The target is the Pyridoxamine 5'-phosphate oxidase N-terminal domain-containing protein from Salibacterium salarium, and the binder is a nanobody. Residues are numbered sequentially along each chain shown.

Target sequence: MANKIETSLSNELLTLLRQERYVSLSTVDHETDAPSVSAISWLYALDQDTIRFSVESRSSILDNLKKNDNLVITFIGNGSTYAISGRGVILSEEIENMPIKLALIECSVDEVKDIMFYGARMIREPEFEKMYDAEAAVKLDNQVMDAMKRASSG
Starting nanobody, the first reference: QVQLVESGGGLVQAGGSLRLSCGASGTGFRIFETGWYRQASGKQRELVASIIGDSITNYADSVKGRFTISRDNAKNTVYLQMNSLKPEDTAVYYCKALVFDDNILFEYWGQGTQVTVSS

Predicted structure:
């Protein structure tokens, strides 16, 4: 089956990206112009064209996006591997009323591509666990997700 | 890097109170999470209380209602207020911090402080 290229999230991918999950975020390093990759999990798809994510407010990701707003979100799911290309806008460098200092970025989706190599499918998704208290992690994750859902668009 | 120093341990009679302090020192760091852990002789180290930032707290069932974790951001210090102490609270208490370095969390431990509760 040929890999599909779309300009927005399918309903299935929208559903997948409305739960916290491991993703890779690629940005352009603001000093070297080289690819820069970070793993993040605080990400939420508002709709088929809009994804929000949060990073620590001193993250180099913010400097990267200020210079070059192109980004790619890569994740494993739905039996495959996907790349979402888009443009990131910093909605807030510090979200108010949060227990830690987090920035909020809104990504406009330009392209959604199934990038799985020919003749293969993913039979298992990556799993992760927080290295800090699990009950505290649930509380924090809920607050971050709520903030991303409720923030006004710029 | 970050150094953690615990203080406030000691000997106390059952029903008494102690306040432990965990002072963090270093430059250019932001603490994501601080936890108090304890290890009684012959037992595994266990979580007692944790705080993310300055507001999200969690407690082990055995200490709920008796212990309170808090943070003073001005002093970079996390406290554990221990009330209604019982002999079974006797342990070495350790402070642990998870510290941001870009998108990576690094774990740091203090040296521990002894708490002994006599009956």
């Amino acid at each position: 089956m040929a890999n599909k290229i779309e300009t927005s999230l399918s309903n299935e991918l929208l559903t997948l990206l409305r739960q916290e999950r491991y993703v890779s975020l690629s940005t352009v390093d603001h000093e070297t112009d080289a690819p820069s990759v970070s793993a993040i999990s605080w990400l939420y798809a508002l709709d088929q064209d809009t994804i929000r994510f949060s990073v620590e407010s001193r993250s180099s990701i913010l400097d990267n996006l200020k210079k070059n707003d192109n980004l790619v979100i890569t994740f494993i799911g739905n039996g495959s591997t996907y790349a979402i290309s888009g443009r990131g806008v910093i909605l807030s460098e510090e979200i108010e009323n949060m227990p830690i200092k987090l920035a909020l970025i809104e990504c406009s989706v330009d392209e959604v591509k199934d990038i799985m190599f020919y003749g293969a499918r993913m039979i298992r998704e990556p799993e992760f666990e927080k290295m800090y208290d699990a009950e505290a992690a649930v509380k924090l994750d809920n607050q971050v997700m709520d903030a991303m859902k409720r923030a006004s668009s710029g | 890097q970050v150094q953690l120093v615990e203080s406030g341990g000691g000997l106390v009679q059952a029903g008494g109170s102690l306040r432990l302090s965990c002072g963090a020192s270093g430059t250019g760091f932001r603490i994501f999470e601080t936890g108090w852990y304890r290890q009684a002789s012959g037992k595994q180290r266990e979580l007692v209380a944790s705080i993310i930032g300055d507001s999200i707290t969690n407690y082990a069932d055995s200490v709920k209602g008796r212990f309170t974790i808090s943070r003073d951001n001005a002093k970079n210090t996390v406290y554990l207020q221990m009330n209604s102490l019982k002999p079974e609270d006797t342990a070495v208490y350790y402070c642990k911090a998870l510290v941001f370095d870009d998108n990576i969390l690094f774990e740091y431990w203090g040296q521990g402080t002894q708490v002994t509760v006599s009956s």

Every structure here is a model, and every binding outcome is a prediction scored from such modelled interfaces; nothing has been measured.

Step 1 is R30K: should it be adopted, the target is predicted to be held more weakly. Residue 30 lies in CDR1. In the reference, the binder's R30 forms a salt bridge with the target's E56 and rests against R58 and K101, two target residues that share its positive charge. The model gives no trustworthy placement for K30, so its contacts are unknown. Lysine keeps the charge, so loss of charge cannot be the reason; arginine's larger, flatter head group may simply suit this spot better. R30 stays.

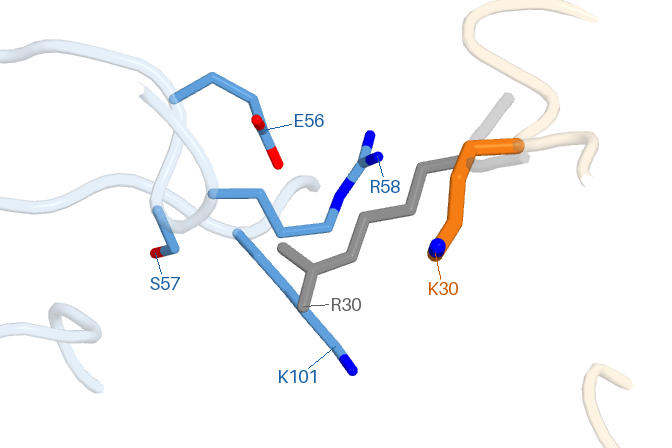
R30K in close-up, with the old side chain in gray, the new one in orange and the target's E56, S57, R58 and K101 in blue. Throughout, dashed lines are the polar contacts of just the one model drawn; some don't hold up in repeat predictions, and the text doesn't count them.

Step 2 is S50T, in CDR2. The variant is predicted to be no different from the reference in binding. The binder's S50 makes only slight contact with the target's D133 and A136. T50 sits more firmly against D133, and the side chain of the binder's neighboring E33 gains a hydrogen bond to the backbone of D133. These gains look helpful on paper, but the prediction does not reward them, and the contacts don't say why. The reference is unchanged.

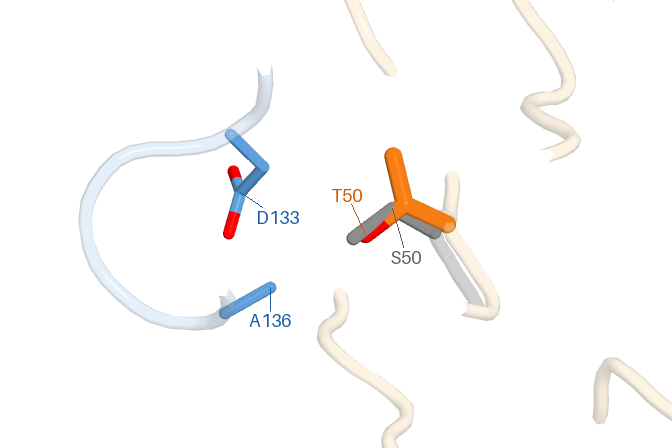
S50T in close-up, with the target's D133 and A136.

Step 3 combines three mutations, G28F in CDR1, I52M in CDR2 and N103G in CDR3, and together they are predicted to compromise affinity for the target severely. In the reference, I52 nestles against the target's Y132, A136 and L140, while G28 and N103 only graze R58 and S38 respectively. None of the three new residues has a reliable modelled position, so there are no new contacts to compare. Nor can the loss be assigned to any one of them, since they are tried only as a set. None is kept.

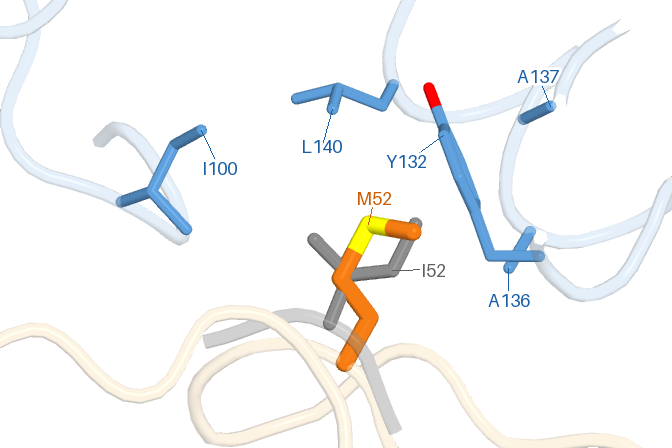
The I52M part of the step in close-up, with the target's I100, Y132, A136, A137 and L140.

Step 4 is F29D, in CDR1. When it is introduced into the reference, binding to the target is predicted to improve. F29 has no lasting contact with the target. D29 forms salt bridges with the target's R58 and K101 and lies against K101. The likely reason is charge: an acid now faces two basic residues where an aromatic ring was doing little. Elsewhere, the backbone of the binder's N103 gains a hydrogen bond to E56, while N58 loses one to E135. F29D is carried forward, and this design becomes the reference.

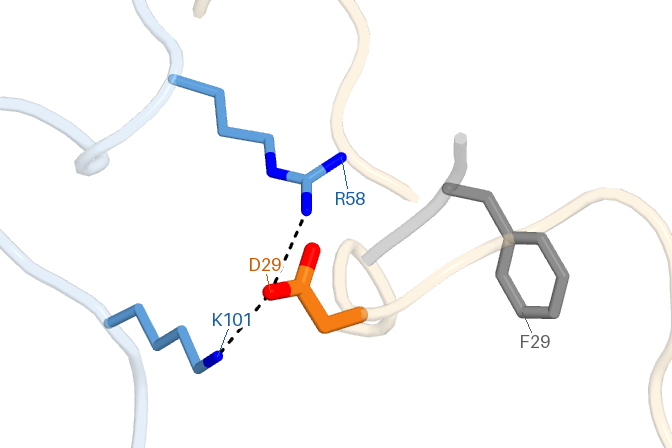
F29D in close-up, with the old binder laid onto the new pose and the target's R58 and K101 shown.

Step 5 is I56G, in CDR2, and for this mutation against the target the prediction is strongly unfavorable. The binder's I56 touches the target's P99, A136, K139 and L140, a largely greasy patch with the carbon chain of a lysine at its edge. The pose of the glycine variant cannot be trusted, but glycine has no side chain with which to cover that patch, which probably accounts for much of the loss. I56 remains.

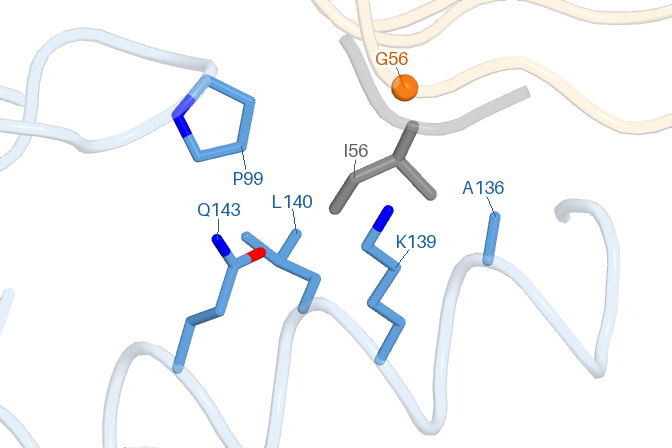
I56G in close-up, with the target's P99, A136, K139, L140 and Q143.

Step 6 is I52L, also in CDR2, and the variant shows essentially unchanged predicted binding. L52 keeps the contacts that I52 makes with the target's Y132, A136 and L140, and adds P99. At the same time, the binder's E33 comes near D133, an unhelpful pairing of two acids. Leucine and isoleucine are similar in size and equally greasy, so a neutral result is unsurprising. The reference keeps I52.

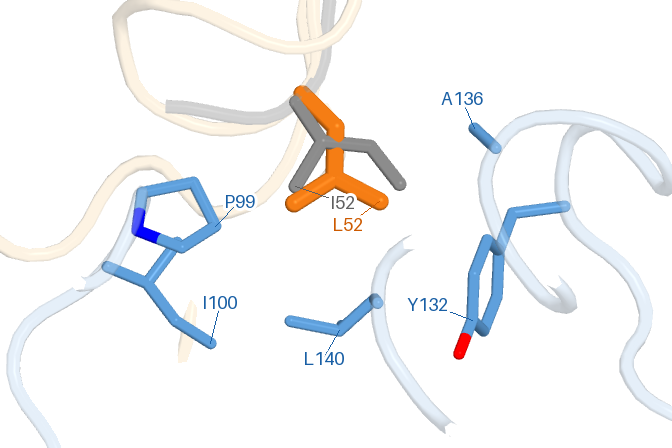
I52L in close-up, with the target's P99, I100, Y132, A136 and L140.

Step 7 is F100Y, in CDR3. Should it be adopted, the target is expected to be held about equally tightly. The binder's F100 rests on the target's E56 and I100; Y100 keeps E56 but lets go of I100. The N103 backbone hydrogen bond to E56 disappears, as does the unfavorable closeness of the binder's D102 to that same glutamate. Tyrosine keeps the aromatic ring, which may be why so little changes. The reference keeps F100.

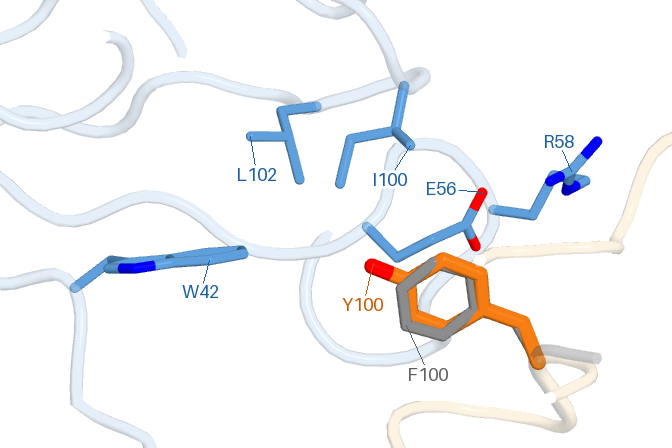
F100Y in close-up, with the target's W42, E56, R58, I100 and L102.

Step 8 returns to S50T, now in the background that carries D29. The variant is again predicted to be no different from the reference in binding. Both S50 and T50 make only light contact with the target's D133, and no other contact shifts. With the surroundings this still, one extra methyl group seems to have little to act on. S50 stays.

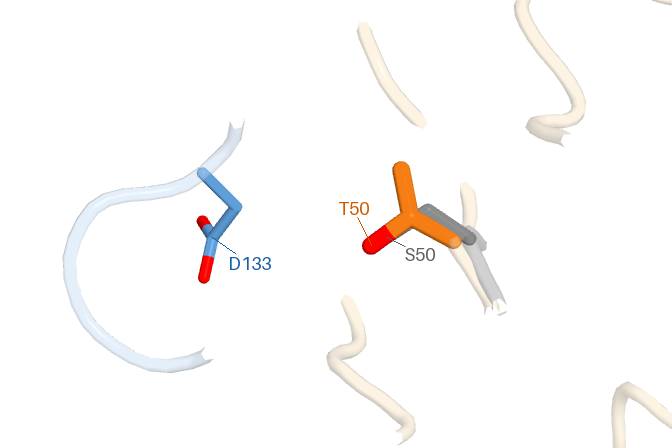
S50T in close-up, with the target's D133.

Step 9 joins F32W in CDR1 with I52M and G53L in CDR2, and the trio is predicted to compromise affinity for the target severely. In the reference, F32 lies against the target's I100, Y132 and L140, I52 covers Y132, A136 and L140, and G53 just brushes P99 and I100. The new residues cannot be placed with confidence. All three side chains change in size or shape within one small area, so this step alone cannot say which does the harm. The reference is unchanged.

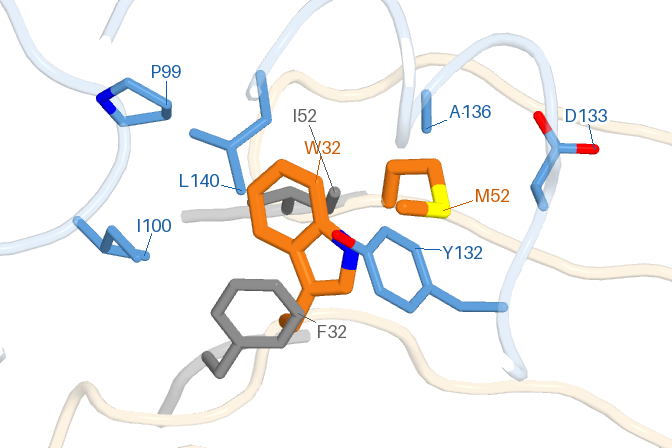
The F32W and I52M parts of the step in close-up, with the target's P99, I100, Y132, D133, A136 and L140.

Step 10 is I56E. When it is introduced into the reference, binding to the target is predicted to weaken. E56 on the binder gains a salt bridge with the target's K139 and still touches P99, but it gives up A136 and L140. The hydrogen bond between the binder's N103 and the target's S59 also goes. One new charge pair apparently does not repay the loss of greasy contact. I56 stays.

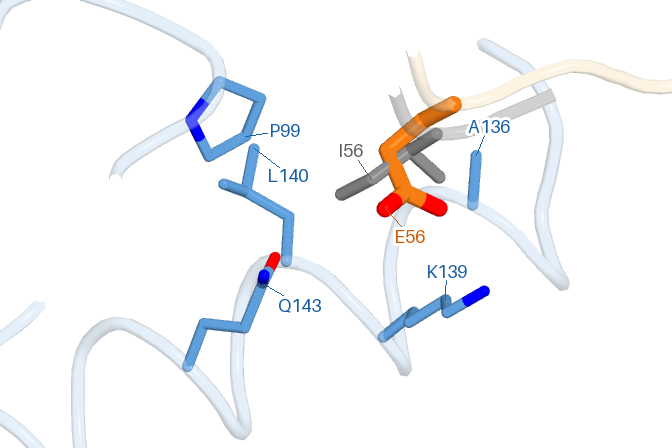
I56E in close-up, with the target's P99, A136, K139, L140 and Q143.

Step 11 is I52V, and against the target it is predicted to have no real effect. V52 keeps its hold on the target's Y132 but loses the contacts with A136 and L140. On contacts alone a loss might be expected, and the model does not explain its absence. What valine does retain is a greasy, branched side chain against the tyrosine. The reference keeps I52.

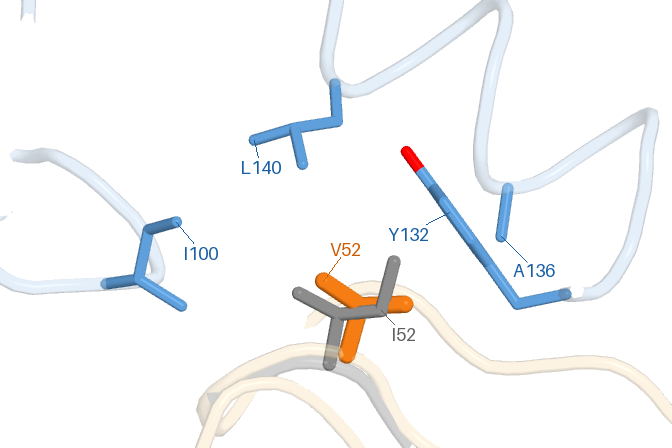
I52V in close-up, with the target's I100, Y132, A136 and L140.

Step 12 is G53L, this time on its own, and the variant shows much poorer predicted binding. The binder's G53 only skims the target's P99 and I100, and the leucine has no dependable pose. A bulky side chain may not fit where glycine passes so close to the target. The result also bears on step 9: G53L is enough by itself to cause a large predicted loss, though F32W and I52M could still have contributed there. G53 stays.

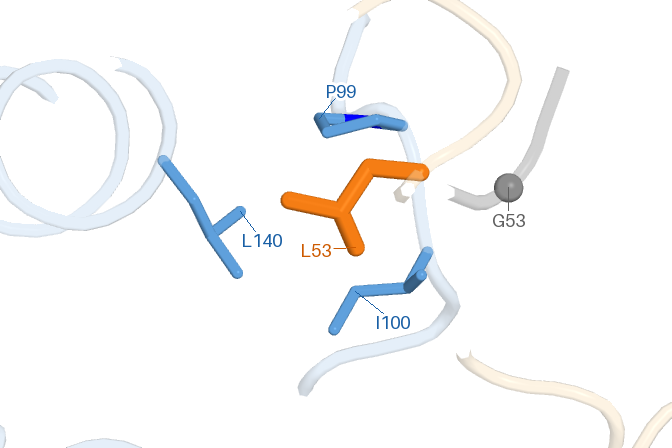
G53L in close-up, with the variant laid onto the earlier design's pose and the target's P99, I100 and L140 shown.

Step 13 is I56V. Should it be adopted, the target is predicted to be held more weakly. V56 still meets the target's P99, A136 and K139 but no longer reaches L140, and both N103 hydrogen bonds, to E56 and S59, are lost. Valine is greasy but one carbon shorter, so size as well as character seems to matter here. I56 stays.

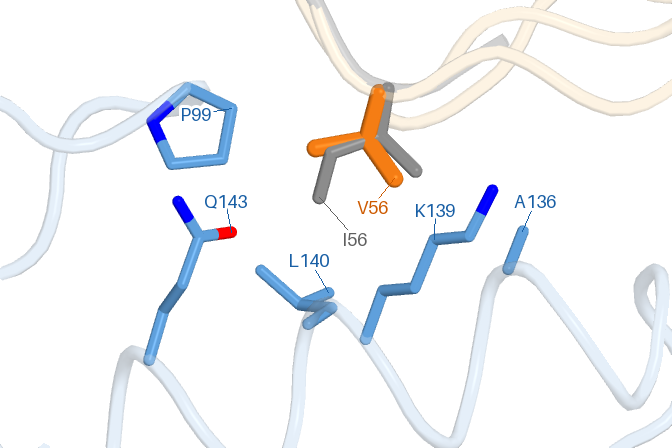
I56V in close-up, with the target's P99, A136, K139, L140 and Q143.

Step 14 is L98A, in CDR3, and the variant is predicted to be a stronger binder than the reference. L98 leans on the target's M131; A98 has no lasting contact with the target at all. Losing a greasy contact would normally be expected to cost something, and the listed contacts do not explain the gain. L98A is carried forward, giving a new reference with D29 and A98.

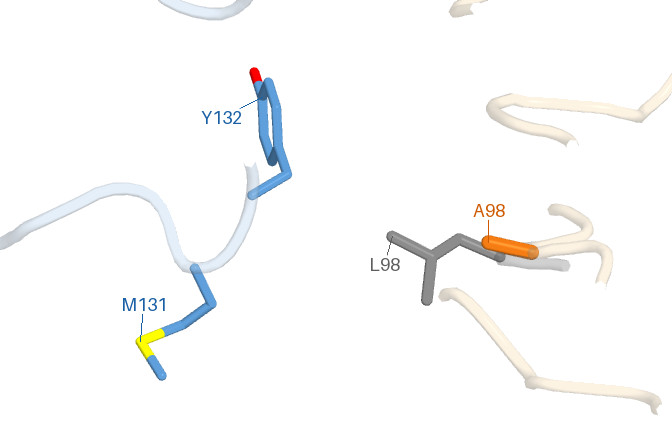
L98A in close-up, with the target's M131 and Y132.

Step 15 brings together R30S and F32H in CDR1 and G53P in CDR2, a set predicted to compromise affinity for the target severely. S30 swaps arginine's broad contact with the target's R58 for a hydrogen bond. H32 gives up I100 and L140, touching W42 and Y132 instead and hydrogen-bonding to Y132. P53 grazes P99 and I100 much as glycine does. N103 loses its hydrogen bonds to E56 and S59, while the binder's S50 gains one to D133. The smaller greasy contact at position 32 may contribute, but the three effects cannot be separated. None is kept.

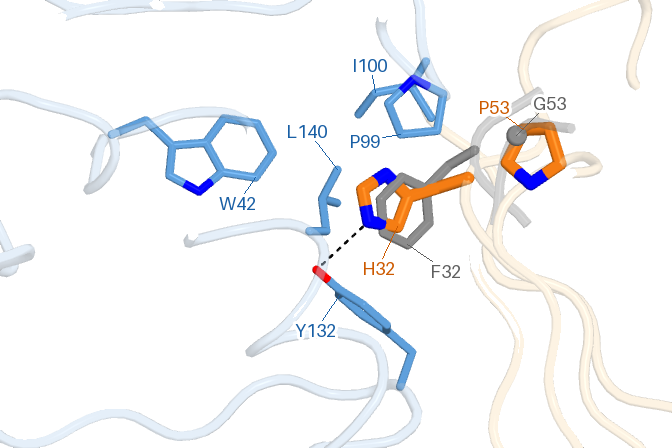
The F32H and G53P parts of the step in close-up, with the target's W42, P99, I100, Y132 and L140.

Step 16 combines G28D and E33V in CDR1 with S50T in CDR2. When all three are introduced into the reference, binding to the target is predicted to improve. D28 contributes a hydrogen bond from its backbone to the target's R58. V33 lies against Y132, which E33 only grazed, and T50 now both hydrogen-bonds to D133 and rests on it. The binder's N58 gains a hydrogen bond to E135, though D29 loses its contact with the side of K101. Replacing an acid with a greasy residue beside a tyrosine is a plausible benefit, but no single mutation can be credited. All three are carried forward.

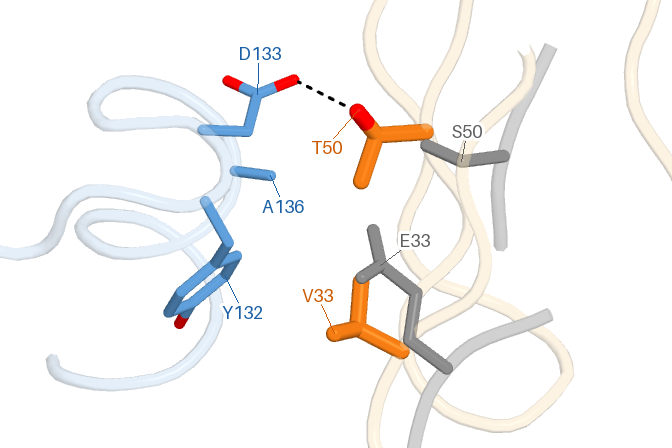
The S50T and E33V parts of the step in close-up, with the target's Y132, D133 and A136.

This is the best design of the run, carrying G28D, F29D, E33V, S50T and L98A, and it is predicted to bind far more tightly than the starting nanobody.

Final nanobody: QVQLVESGGGLVQAGGSLRLSCGASGTDDRIFVTGWYRQASGKQRELVATIIGDSITNYADSVKGRFTISRDNAKNTVYLQMNSLKPEDTAVYYCKAAVFDDNILFEYWGQGTQVTVSS

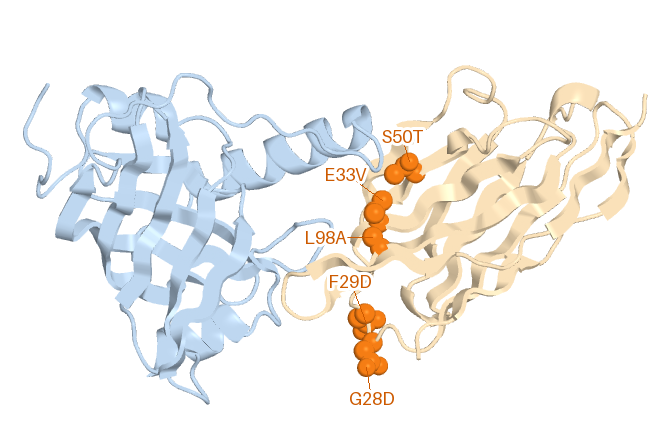
The whole final complex, with the target in pale blue, the binder in pale orange and the side chains that differ from the start as orange spheres.

The predictions favor a binder that fills the target's greasy patch around P99, Y132, A136 and L140. Position 56 matters most clearly: isoleucine is preferred, and glycine, glutamate and valine all lose, glycine by the most. Position 52 also wants a greasy side chain but is more forgiving, with isoleucine, leucine and valine about equal; methionine appears only in failed combinations, so its own effect is unknown. F32 covers the same patch, and its replacements by tryptophan and histidine are likewise untested alone.

Next to this patch, position 53 should stay glycine. Leucine there is strongly disfavored, and proline appears only within a losing set.

Around the target's basic R58 and K101, an acid at position 29 is favored. Arginine is preferred to lysine at position 30, despite sitting close to R58. At position 100, either phenylalanine or tyrosine serves.

Near D133, threonine at position 50 is neutral alone and part of a gain alongside G28D and E33V, whose separate shares remain open. Finally, position 98 is a caution against counting contacts: alanine is favored there although it touches nothing on the target.